# Reading an Interface, One Variant at a Time

The target is a relaxase/mobilization nuclease domain-containing protein from Vibrio.

Target sequence: MIVKFFKGDHTSVNNGLEYLEGGTKTRKVAPTLLSGNPDTTRELLKQSSRFSKAYTYGCLSFEEANIPTKQKQELMESFEKTLMTGFEPDQYDIVWIEHRDKDRLELNFHVVNMDLRTGKALTPYVHTRDVKRIDMWKSIANDTYGFSDPNDPLKARTFTLGDNSKPRR

Starting binder: MKEIEKMANNPDVDLDDIYEAAYDYFMGKLKKELSGEERKELWRELNKALDFLQKVAIKRKKEREKKQ

Folding the sequences together gives this model.
Amino acid sequence: MIVKFFKGDHTSVNNGLEYLEGGTKTRKVAPTLLSGNPDTTRELLKQSSRFSKAYTYGCLSFEEANIPTKQKQELMESFEKTLMTGFEPDQYDIVWIEHRDKDRLELNFHVVNMDLRTGKALTPYVHTRDVKRIDMWKSIANDTYGFSDPNDPLKARTFTLGDNSKPRR
Amino acid sequence: MKEIEKMANNPDVDLDDIYEAAYDYFMGKLKKELSGEERKELWRELNKALDFLQKVAIKRKKEREKKQ
Repeated sequence: MIVKFFKGDHTSVNNGLEYLEGGTKTRKVAPTLLSGNPDTTRELLKQSSRFSKAYTYGCLSFEEANIPTKQKQELMESFEKTLMTGFEPDQYDIVWIEHRDKDRLELNFHVVNMDLRTGKALTPYVHTRDVKRIDMWKSIANDTYGFSDPNDPLKARTFTLGDNSKPRR
Repeated sequence: MKEIEKMANNPDVDLDDIYEAAYDYFMGKLKKELSGEERKELWRELNKALDFLQKVAIKRKKEREKKQ
């Protein structure tokens, strides 16, 4: 499993959420709302539109086609605490949307970049500040649940030992 | 974990340094050959640490706001 933060097109404050909801595209598997209320998120984005970035979004991207629902819930709860450090749940708005249309599971998240108690900007992820915290979480989650991650430094030795000398049959 | 708790209880220690120490601790444990039960315990330990550090971060933020 890989953690991705999308760059996205921030010229419209609704672009990230609309993408996660499926937009106008026909999808093999329809997106599934797992948590949160997109109508509430749209109202909050009207206010966060005054910031340079109105939202932060990304996904937990799996090589697996699906995983048990209990594992999805455990991962989403744990990742949300990891991402939103220093904020209580009533200080932020988050939406979780599942995609499976590429024969791979994606657990997508969307956070409004506004602290709901103060109305000030909230920045969930700054790469130089937060990458080690996110990487620690990802590495342990993958080891615990046995998710495939070709970029894991600890598992990369297994892949780089990939024994290209052996026939793949 | 006791070292991470000691650091967290010292208001002069930056939260970024505490998260760096947590990274080193957990990645160090992950490098060892772990049983299935040791992996489950490591996951529980990580989640407890994240809960603890979230509360510390919230408390420190409130204390700074009260002093202003």

The structures and effects described here are computed, not measured: likely, but unverified, predictions from a structural model.

## Tyrosine 19 to phenylalanine, alanine 57 to isoleucine

Does swapping tyrosine 19 to phenylalanine and alanine 57 to isoleucine improve binding, or is it a liability? The parent, for now, is the starting design. Its Tyr19, on helix 2, hydrogen-bonds to target Thr85 and packs against target Arg133. Ala57, on helix 3, only grazes target Thr85 and Gly86.

Prediction: it improves binding, and both swaps carry forward into the new parent. Phe19 gives up the hydrogen bond but stays against Arg133, while Ile57 now packs on Gly86. The larger greasy side chain at 57 may repay what 19 loses, though the pair was never separated.

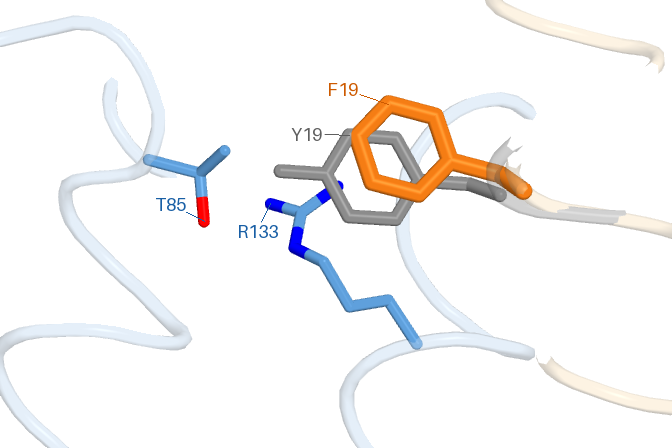
Tyrosine 19 to phenylalanine, with the old side chain in gray, the new one in orange and target Thr85 and Arg133 in blue. The close-ups each come from a single predicted structure, whose polar contacts are dashed; the description keeps to bonds found in a majority of the models.

## Phenylalanine 26 to methionine, glutamine 54 to asparagine

Would a variant with phenylalanine 26 to methionine and glutamine 54 to asparagine bind the target better or worse than the parent? Phe26, on helix 2, packs on target Met136 and Ile140. Gln54, on helix 3, packs on target Gly86 and hydrogen-bonds to the backbone of Gly86 and Phe87.

Prediction: neither; about the same, so the parent stays. Met26 rests on the same two residues, and Asn54 keeps both backbone hydrogen bonds. Each swap preserves the general character of the side chain, greasy at 26 and polar at 54, which probably explains the small effect.

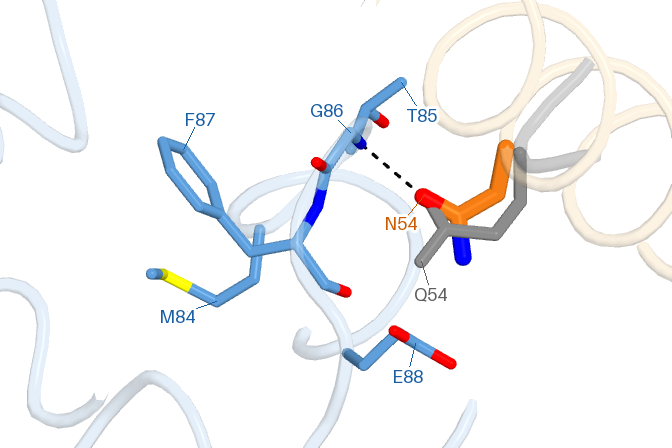
Glutamine 54 to asparagine, beside target Met84, Thr85, Gly86, Phe87 and Glu88.

## Leucine 30 to valine, leucine 46 to alanine

Is leucine 30 to valine, together with leucine 46 to alanine, an upgrade? Leu30, on helix 2, packs on target Ser139, Ile140 and Asp143. Leu46, on helix 3, packs on target Met136, Trp137 and Ile140.

Prediction: no, a large downgrade, and the parent stays. The model can't settle on a way to dock this variant, so there are no new contacts to read. Both replacements are smaller, and lost greasy surface is a plausible cause, but we can't tell which swap matters more.

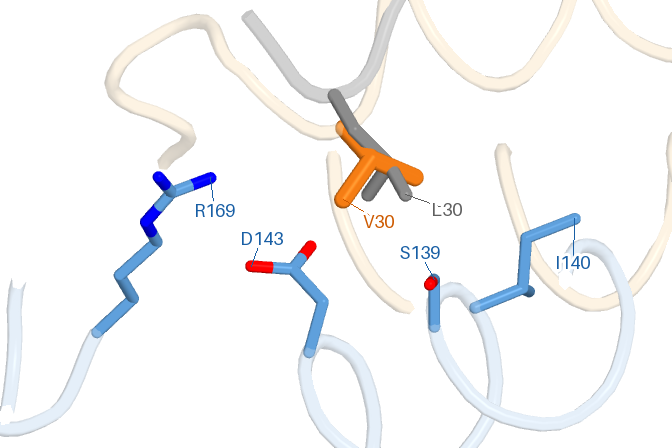
Leucine 30 to valine, with target Ser139, Ile140, Asp143 and Arg169.

## Glutamine 54 to serine

If we swap in serine for glutamine 54, does the binder hold onto the target any differently? As we've seen, Gln54 packs on target Gly86 and hydrogen-bonds to the backbone of Gly86 and Phe87.

Prediction: yes, it holds on better, and Ser54 joins the parent. This is a lone swap, so the gain belongs to it. Serine keeps the hydrogen bond to the Gly86 backbone, drops the one to Phe87, and packs on Thr85. Perhaps a short polar side chain simply suits this close contact with the loop better than a long one.

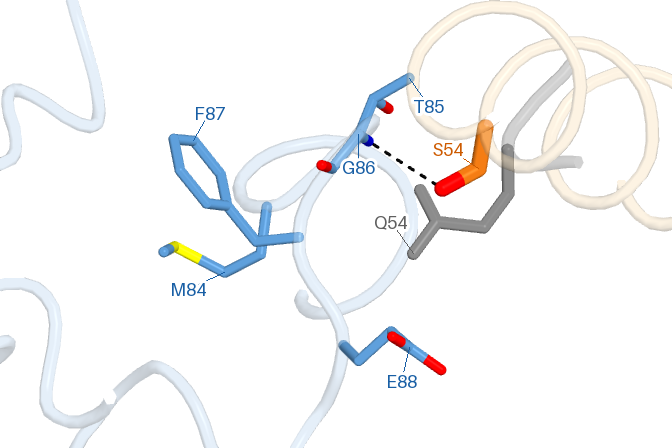
Glutamine 54 to serine, with target Met84, Thr85, Gly86, Phe87 and Glu88.

## Tyrosine 23 to asparagine, leucine 42 to tryptophan

Does swapping tyrosine 23 to asparagine and leucine 42 to tryptophan improve binding, or is it a liability? Tyr23, on helix 2, packs on target Lys132 and Met136 and hydrogen-bonds to target Asp135. Leu42, on helix 3, packs on target Ile140.

Prediction: it's a serious liability, and the parent is unchanged. Again the model finds no docking it trusts. Asparagine removes an aromatic ring and tryptophan adds a good deal of bulk; either could be to blame, and this variant can't say which.

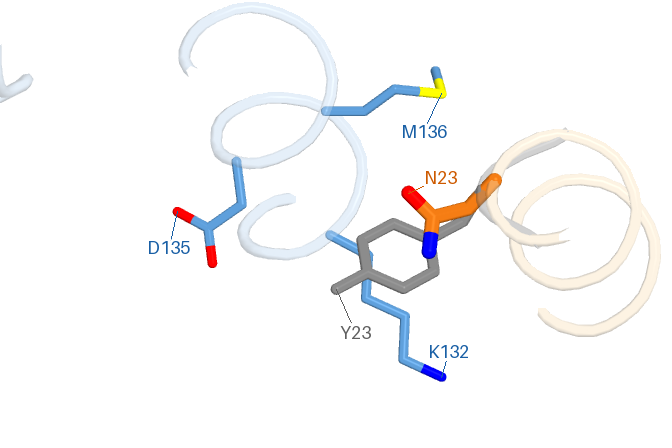
Tyrosine 23 to asparagine, with target Lys132, Asp135 and Met136.

## Alanine 22 to glutamine, tyrosine 23 to histidine

Would a variant with alanine 22 to glutamine and tyrosine 23 to histidine bind the target better or worse than the parent? Ala22, on helix 2, just brushes target Met136. Its neighbor Tyr23 has the contacts we just met: Lys132, Met136 and the hydrogen bond to Asp135.

Prediction: neither; about the same, and the parent stays. Gln22 still only brushes Met136. His23 loses the hydrogen bond to Asp135 but goes on packing against Lys132 and Met136. Histidine is also aromatic, which may be why it can stand in for tyrosine here.

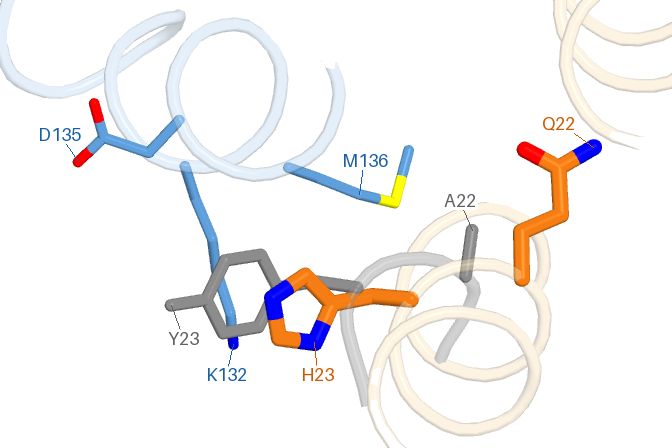
Tyrosine 23 to histidine and alanine 22 to glutamine, with target Lys132, Asp135 and Met136.

## Phenylalanine 26 to histidine

Is phenylalanine 26 to histidine an upgrade? In the parent, Phe26 packs on target Met136 and Ile140.

Prediction: no, a downgrade, so Phe26 stays. His26 touches the same two residues, so a list of contacts alone wouldn't warn us. The likely difference is polarity: histidine is a more polar partner for two greasy side chains.

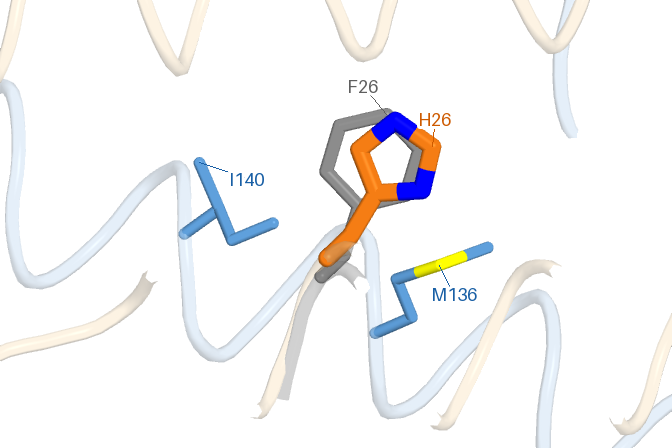
Phenylalanine 26 to histidine, with target Met136 and Ile140.

## Phenylalanine 26 to isoleucine, leucine 50 to histidine, serine 54 to threonine

If we swap in isoleucine at 26, histidine at 50 and threonine at 54, does the binder hold onto the target any differently? Phe26 packs on target Met136 and Ile140. Leu50, on helix 3, packs on target Thr82 and Arg133. Ser54 packs on Thr85 and hydrogen-bonds to the Gly86 backbone.

Prediction: yes, it loses hold, and by a wide margin; the parent stays. Yet Ile26 keeps its contacts, His50 adds Lys81 and a hydrogen bond to Thr82, and Thr54 keeps its backbone hydrogen bond. Elsewhere, Tyr23 loses its hydrogen bond to Asp135. These contacts don't explain so large a drop.

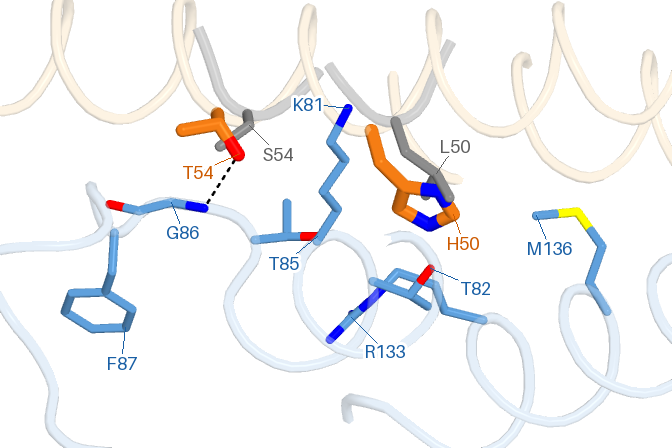
Leucine 50 to histidine and serine 54 to threonine, with target Lys81, Thr82, Thr85, Gly86, Phe87, Arg133 and Met136.

## Leucine 30 to phenylalanine, serine 54 to leucine

Does swapping leucine 30 to phenylalanine and serine 54 to leucine improve binding, or is it a liability? Leu30 packs on target Ser139, Ile140 and Asp143; Ser54 packs on Thr85 and hydrogen-bonds to the backbone of Gly86.

Prediction: it's a liability, and a big one; the parent stays. The model gives no trustworthy docked structure. One likely contributor is that a leucine side chain can't make the hydrogen bond serine made, but the bulkier Phe30 is equally under suspicion.

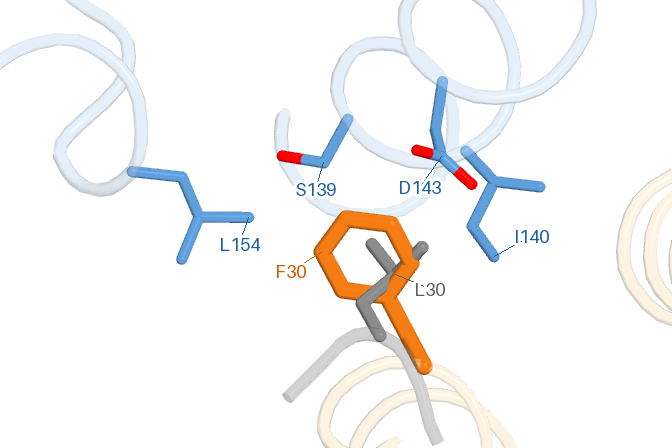
Leucine 30 to phenylalanine, with target Ser139, Ile140, Asp143 and Leu154.

## Glutamate 33 to lysine

Would the glutamate 33 to lysine variant bind the target better or worse than the parent? Glu33 sits in the loop between helices 2 and 3 and makes no lasting contact with the target.

Prediction: neither; about the same, and Glu33 stays. Lys33 finds no lasting contact either. Even a reversed charge probably counts for little where the side chain has no steady partner.

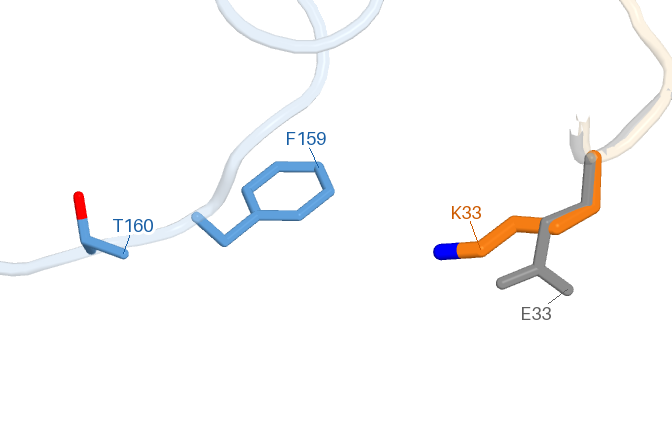
Glutamate 33 to lysine, shown with target Phe159 and Thr160.

## Lysine 32 to proline, leucine 34 to glutamine, leucine 46 to isoleucine

Is the combination of lysine 32 to proline, leucine 34 to glutamine and leucine 46 to isoleucine an upgrade? Lys32, in the loop, has no steady target contact, and Leu34, also in the loop, grazes target Asp143. Leu46 packs on target Met136, Trp137 and Ile140.

Prediction: no, a steep downgrade; the parent stays. No reliable docking emerges. Proline restricts the backbone, so it may disturb the loop, but with three swaps at once that remains a guess.

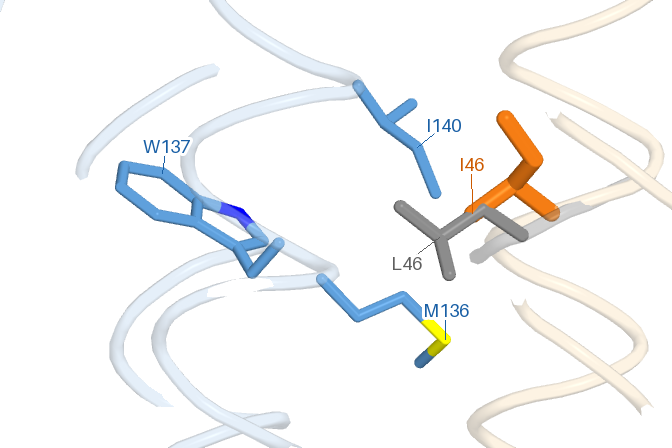
Leucine 46 to isoleucine, with target Met136, Trp137 and Ile140.

## Alanine 22 to isoleucine, leucine 34 to phenylalanine, leucine 42 to alanine

If we swap in isoleucine at 22, phenylalanine at 34 and alanine at 42, does the binder hold onto the target any differently? Ala22 brushes target Met136, Leu34 grazes target Asp143, and Leu42 packs on target Ile140.

Prediction: yes, it loses hold, and the parent stays. Ile22 now packs on Met136 and Phe34 still only grazes Asp143, but Ala42 no longer reaches the target steadily. Arg39 also trades its salt bridge with Asp143 for a hydrogen bond to that residue's backbone. The shortened side chain at 42 is a reasonable suspect, not a proven one.

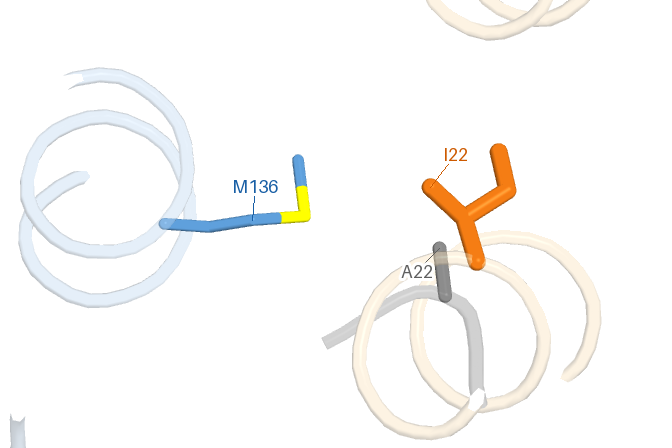
Alanine 22 to isoleucine, with target Met136.

## Leucine 30 to phenylalanine, lysine 32 to alanine, leucine 42 to aspartate

Does combining leucine 30 to phenylalanine, lysine 32 to alanine and leucine 42 to aspartate improve binding, or is it a liability? Leu30 packs on target Ser139, Ile140 and Asp143, Lys32 touches nothing steadily, and Leu42 packs on target Ile140.

Prediction: it's a heavy liability; the parent stays. The model has no confident placement to offer. A negative charge at 42, where leucine met greasy Ile140, is a likely problem, though Phe30 may share the blame.

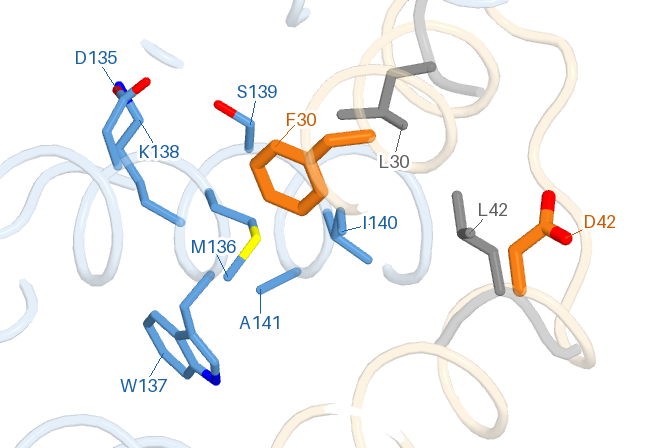
Leucine 30 to phenylalanine and leucine 42 to aspartate, laid onto the earlier design's pose, with target residues from Asp135 to Ala141.

## Arginine 39 to phenylalanine, serine 54 to threonine

Would a variant with arginine 39 to phenylalanine and serine 54 to threonine bind the target better or worse than the parent? Arg39, on helix 3, packs on target Asp143 and forms a salt bridge with it. Ser54 packs on Thr85 and hydrogen-bonds to the Gly86 backbone.

Prediction: neither; about the same, so the parent stays. Phe39 loses the salt bridge but packs on Asp143 and Thr144, and its own backbone hydrogen-bonds to Thr144. Thr54 keeps the hydrogen bond to Gly86. New packing may offset the lost charge pair.

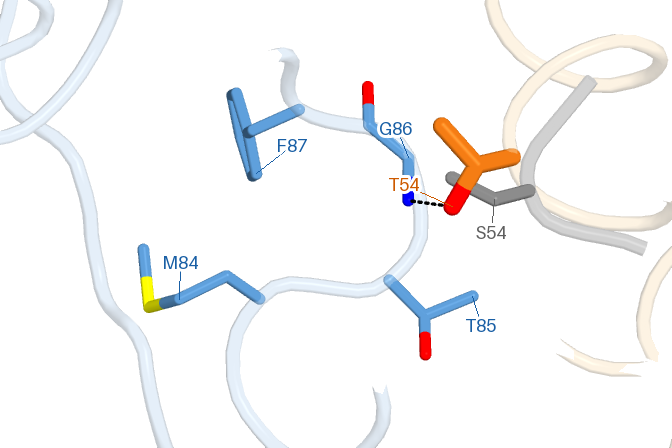
Serine 54 to threonine, with target Met84, Thr85, Gly86 and Phe87.

## Glutamate 33 to glutamine

Is glutamate 33 to glutamine an upgrade? This is the same loop position as before, where glutamate has no steady contact with the target.

Prediction: no, more of a sidegrade, and Glu33 stays. Gln33 makes no lasting contact either. Removing the charge, like reversing it, seems to matter little here.

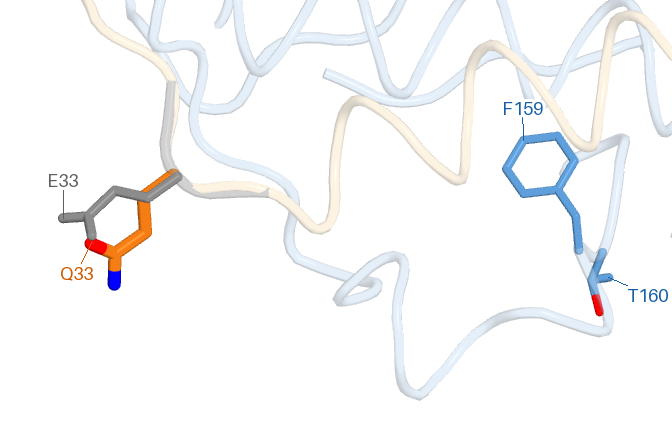
Glutamate 33 to glutamine, shown with target Phe159 and Thr160.

## Leucine 53 to phenylalanine

If we swap in phenylalanine for leucine 53, does the binder hold onto the target any differently? Leu53, on helix 3, only skims target Thr85.

Prediction: not really; same as before, and Leu53 stays. Phe53 skims Thr85 just as lightly. Extra size probably brings little when it adds no real contact.

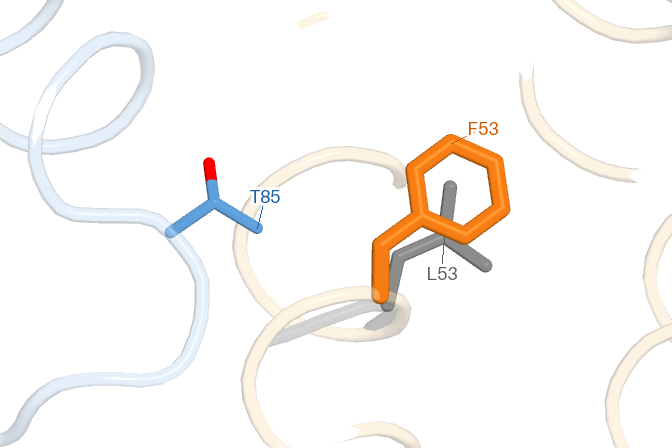
Leucine 53 to phenylalanine, with target Thr85.

## Leucine 34 to lysine, leucine 50 to isoleucine, lysine 61 to arginine

Does swapping leucine 34 to lysine, leucine 50 to isoleucine and lysine 61 to arginine improve binding, or is it a liability? Leu34 grazes target Asp143. Leu50 packs on target Thr82 and Arg133. Lys61, on helix 3, hydrogen-bonds to the backbone of target Gly86.

Prediction: it improves binding, and all three swaps enter the parent. Lys34 forms a salt bridge with Asp143, Ile50 adds Lys81 to its contacts, and Arg61 keeps the hydrogen bond to Gly86. The new pairing of opposite charges at 34 is an attractive explanation, but the three swaps arrived together.

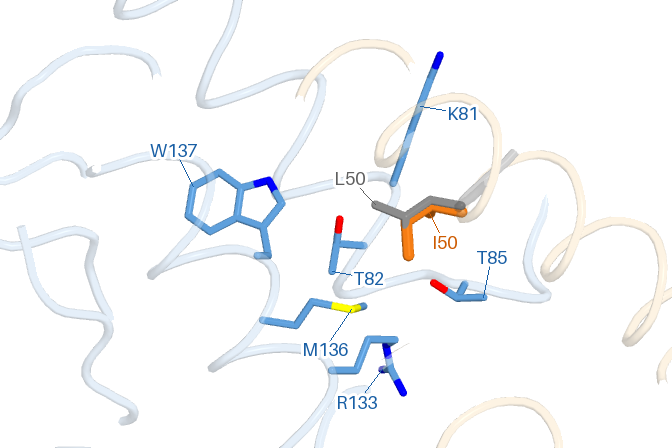
Leucine 50 to isoleucine, with target Lys81, Thr82, Thr85, Arg133, Met136 and Trp137.

## Glutamate 20 to methionine, serine 54 to glutamate

Would a variant with glutamate 20 to methionine and serine 54 to glutamate bind the target better or worse than the parent? Glu20, on helix 2, packs on target Lys132 and forms a salt bridge with it. Ser54 packs on Thr85 and hydrogen-bonds to the Gly86 backbone.

Prediction: far worse than the parent, which therefore stands. Met20 still packs on Lys132, but without the salt bridge. Glu54 gains a salt bridge with Lys81 while losing serine's contacts with Thr85 and Gly86. The new charge pair evidently doesn't make up for the combined losses, whichever swap costs more.

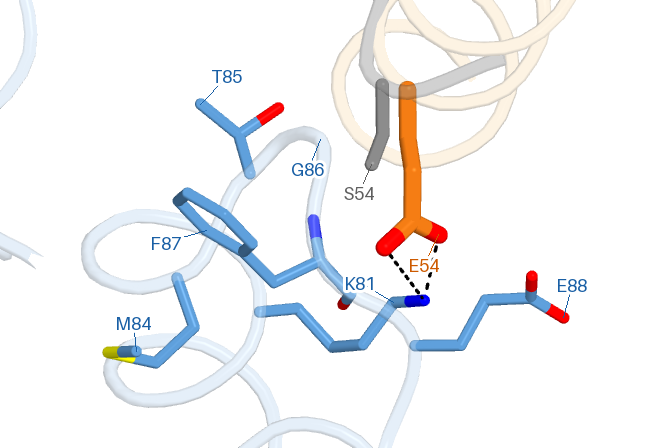
Serine 54 to glutamate, with target Lys81, Met84, Thr85, Gly86, Phe87 and Glu88.

## The design that stands at the end

The overall best is the last parent, predicted to bind far better than the starting design. It carries Phe19, Lys34, Ile50, Ser54, Ile57 and Arg61.

Final binder: MKEIEKMANNPDVDLDDIFEAAYDYFMGKLKKEKSGEERKELWRELNKAIDFLSKVIIKRRKEREKKQ

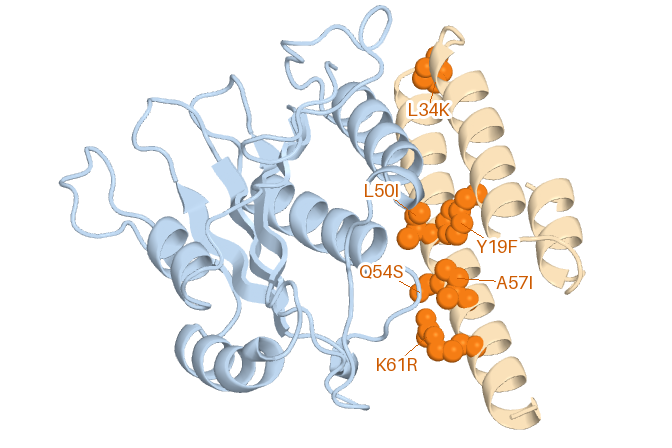
The whole final complex, with the target in pale blue, the binder in pale orange and the side chains that differ from the start as orange spheres.

## What this target wants from a binder

The predictions favor a greasy core facing target Met136, Trp137 and Ile140. The binder supplies it with Phe26 and Leu30 on helix 2, and Leu42, Trp43 and Leu46 on helix 3. At 26, methionine looks tolerable alongside another swap, while histidine alone costs binding. Every change tried at 30, 42 or 46 sat in a losing combination, so keeping leucine is the cautious choice, not a proven rule. Trp43 was never varied.

Position 23 seems to favor an aromatic side chain against Lys132 and Met136: histidine passed in company, whereas asparagine appeared in a failing pair.

Near the Thr85 and Gly86 loop, position 54 favors something short and polar. Serine is the clearest gain, since it was tested alone. Leucine and glutamate there appeared only in variants that fell far behind; threonine had mixed company and mixed results. Ile57 packs nearby, and its swap came with a gain shared with Phe19.

Around the rim, charge should match charge: Glu20 with target Lys132, Asp51 with target Lys81, and Lys34 and Arg39 with target Asp143. These pairs aren't all indispensable, since Phe39 held level alongside Thr54. Positions 33 and 53 have little steady contact and little predicted influence.

What to avoid, then, is polarity or charge pressed against the greasy core, and the assumption that a preserved or added contact guarantees better binding.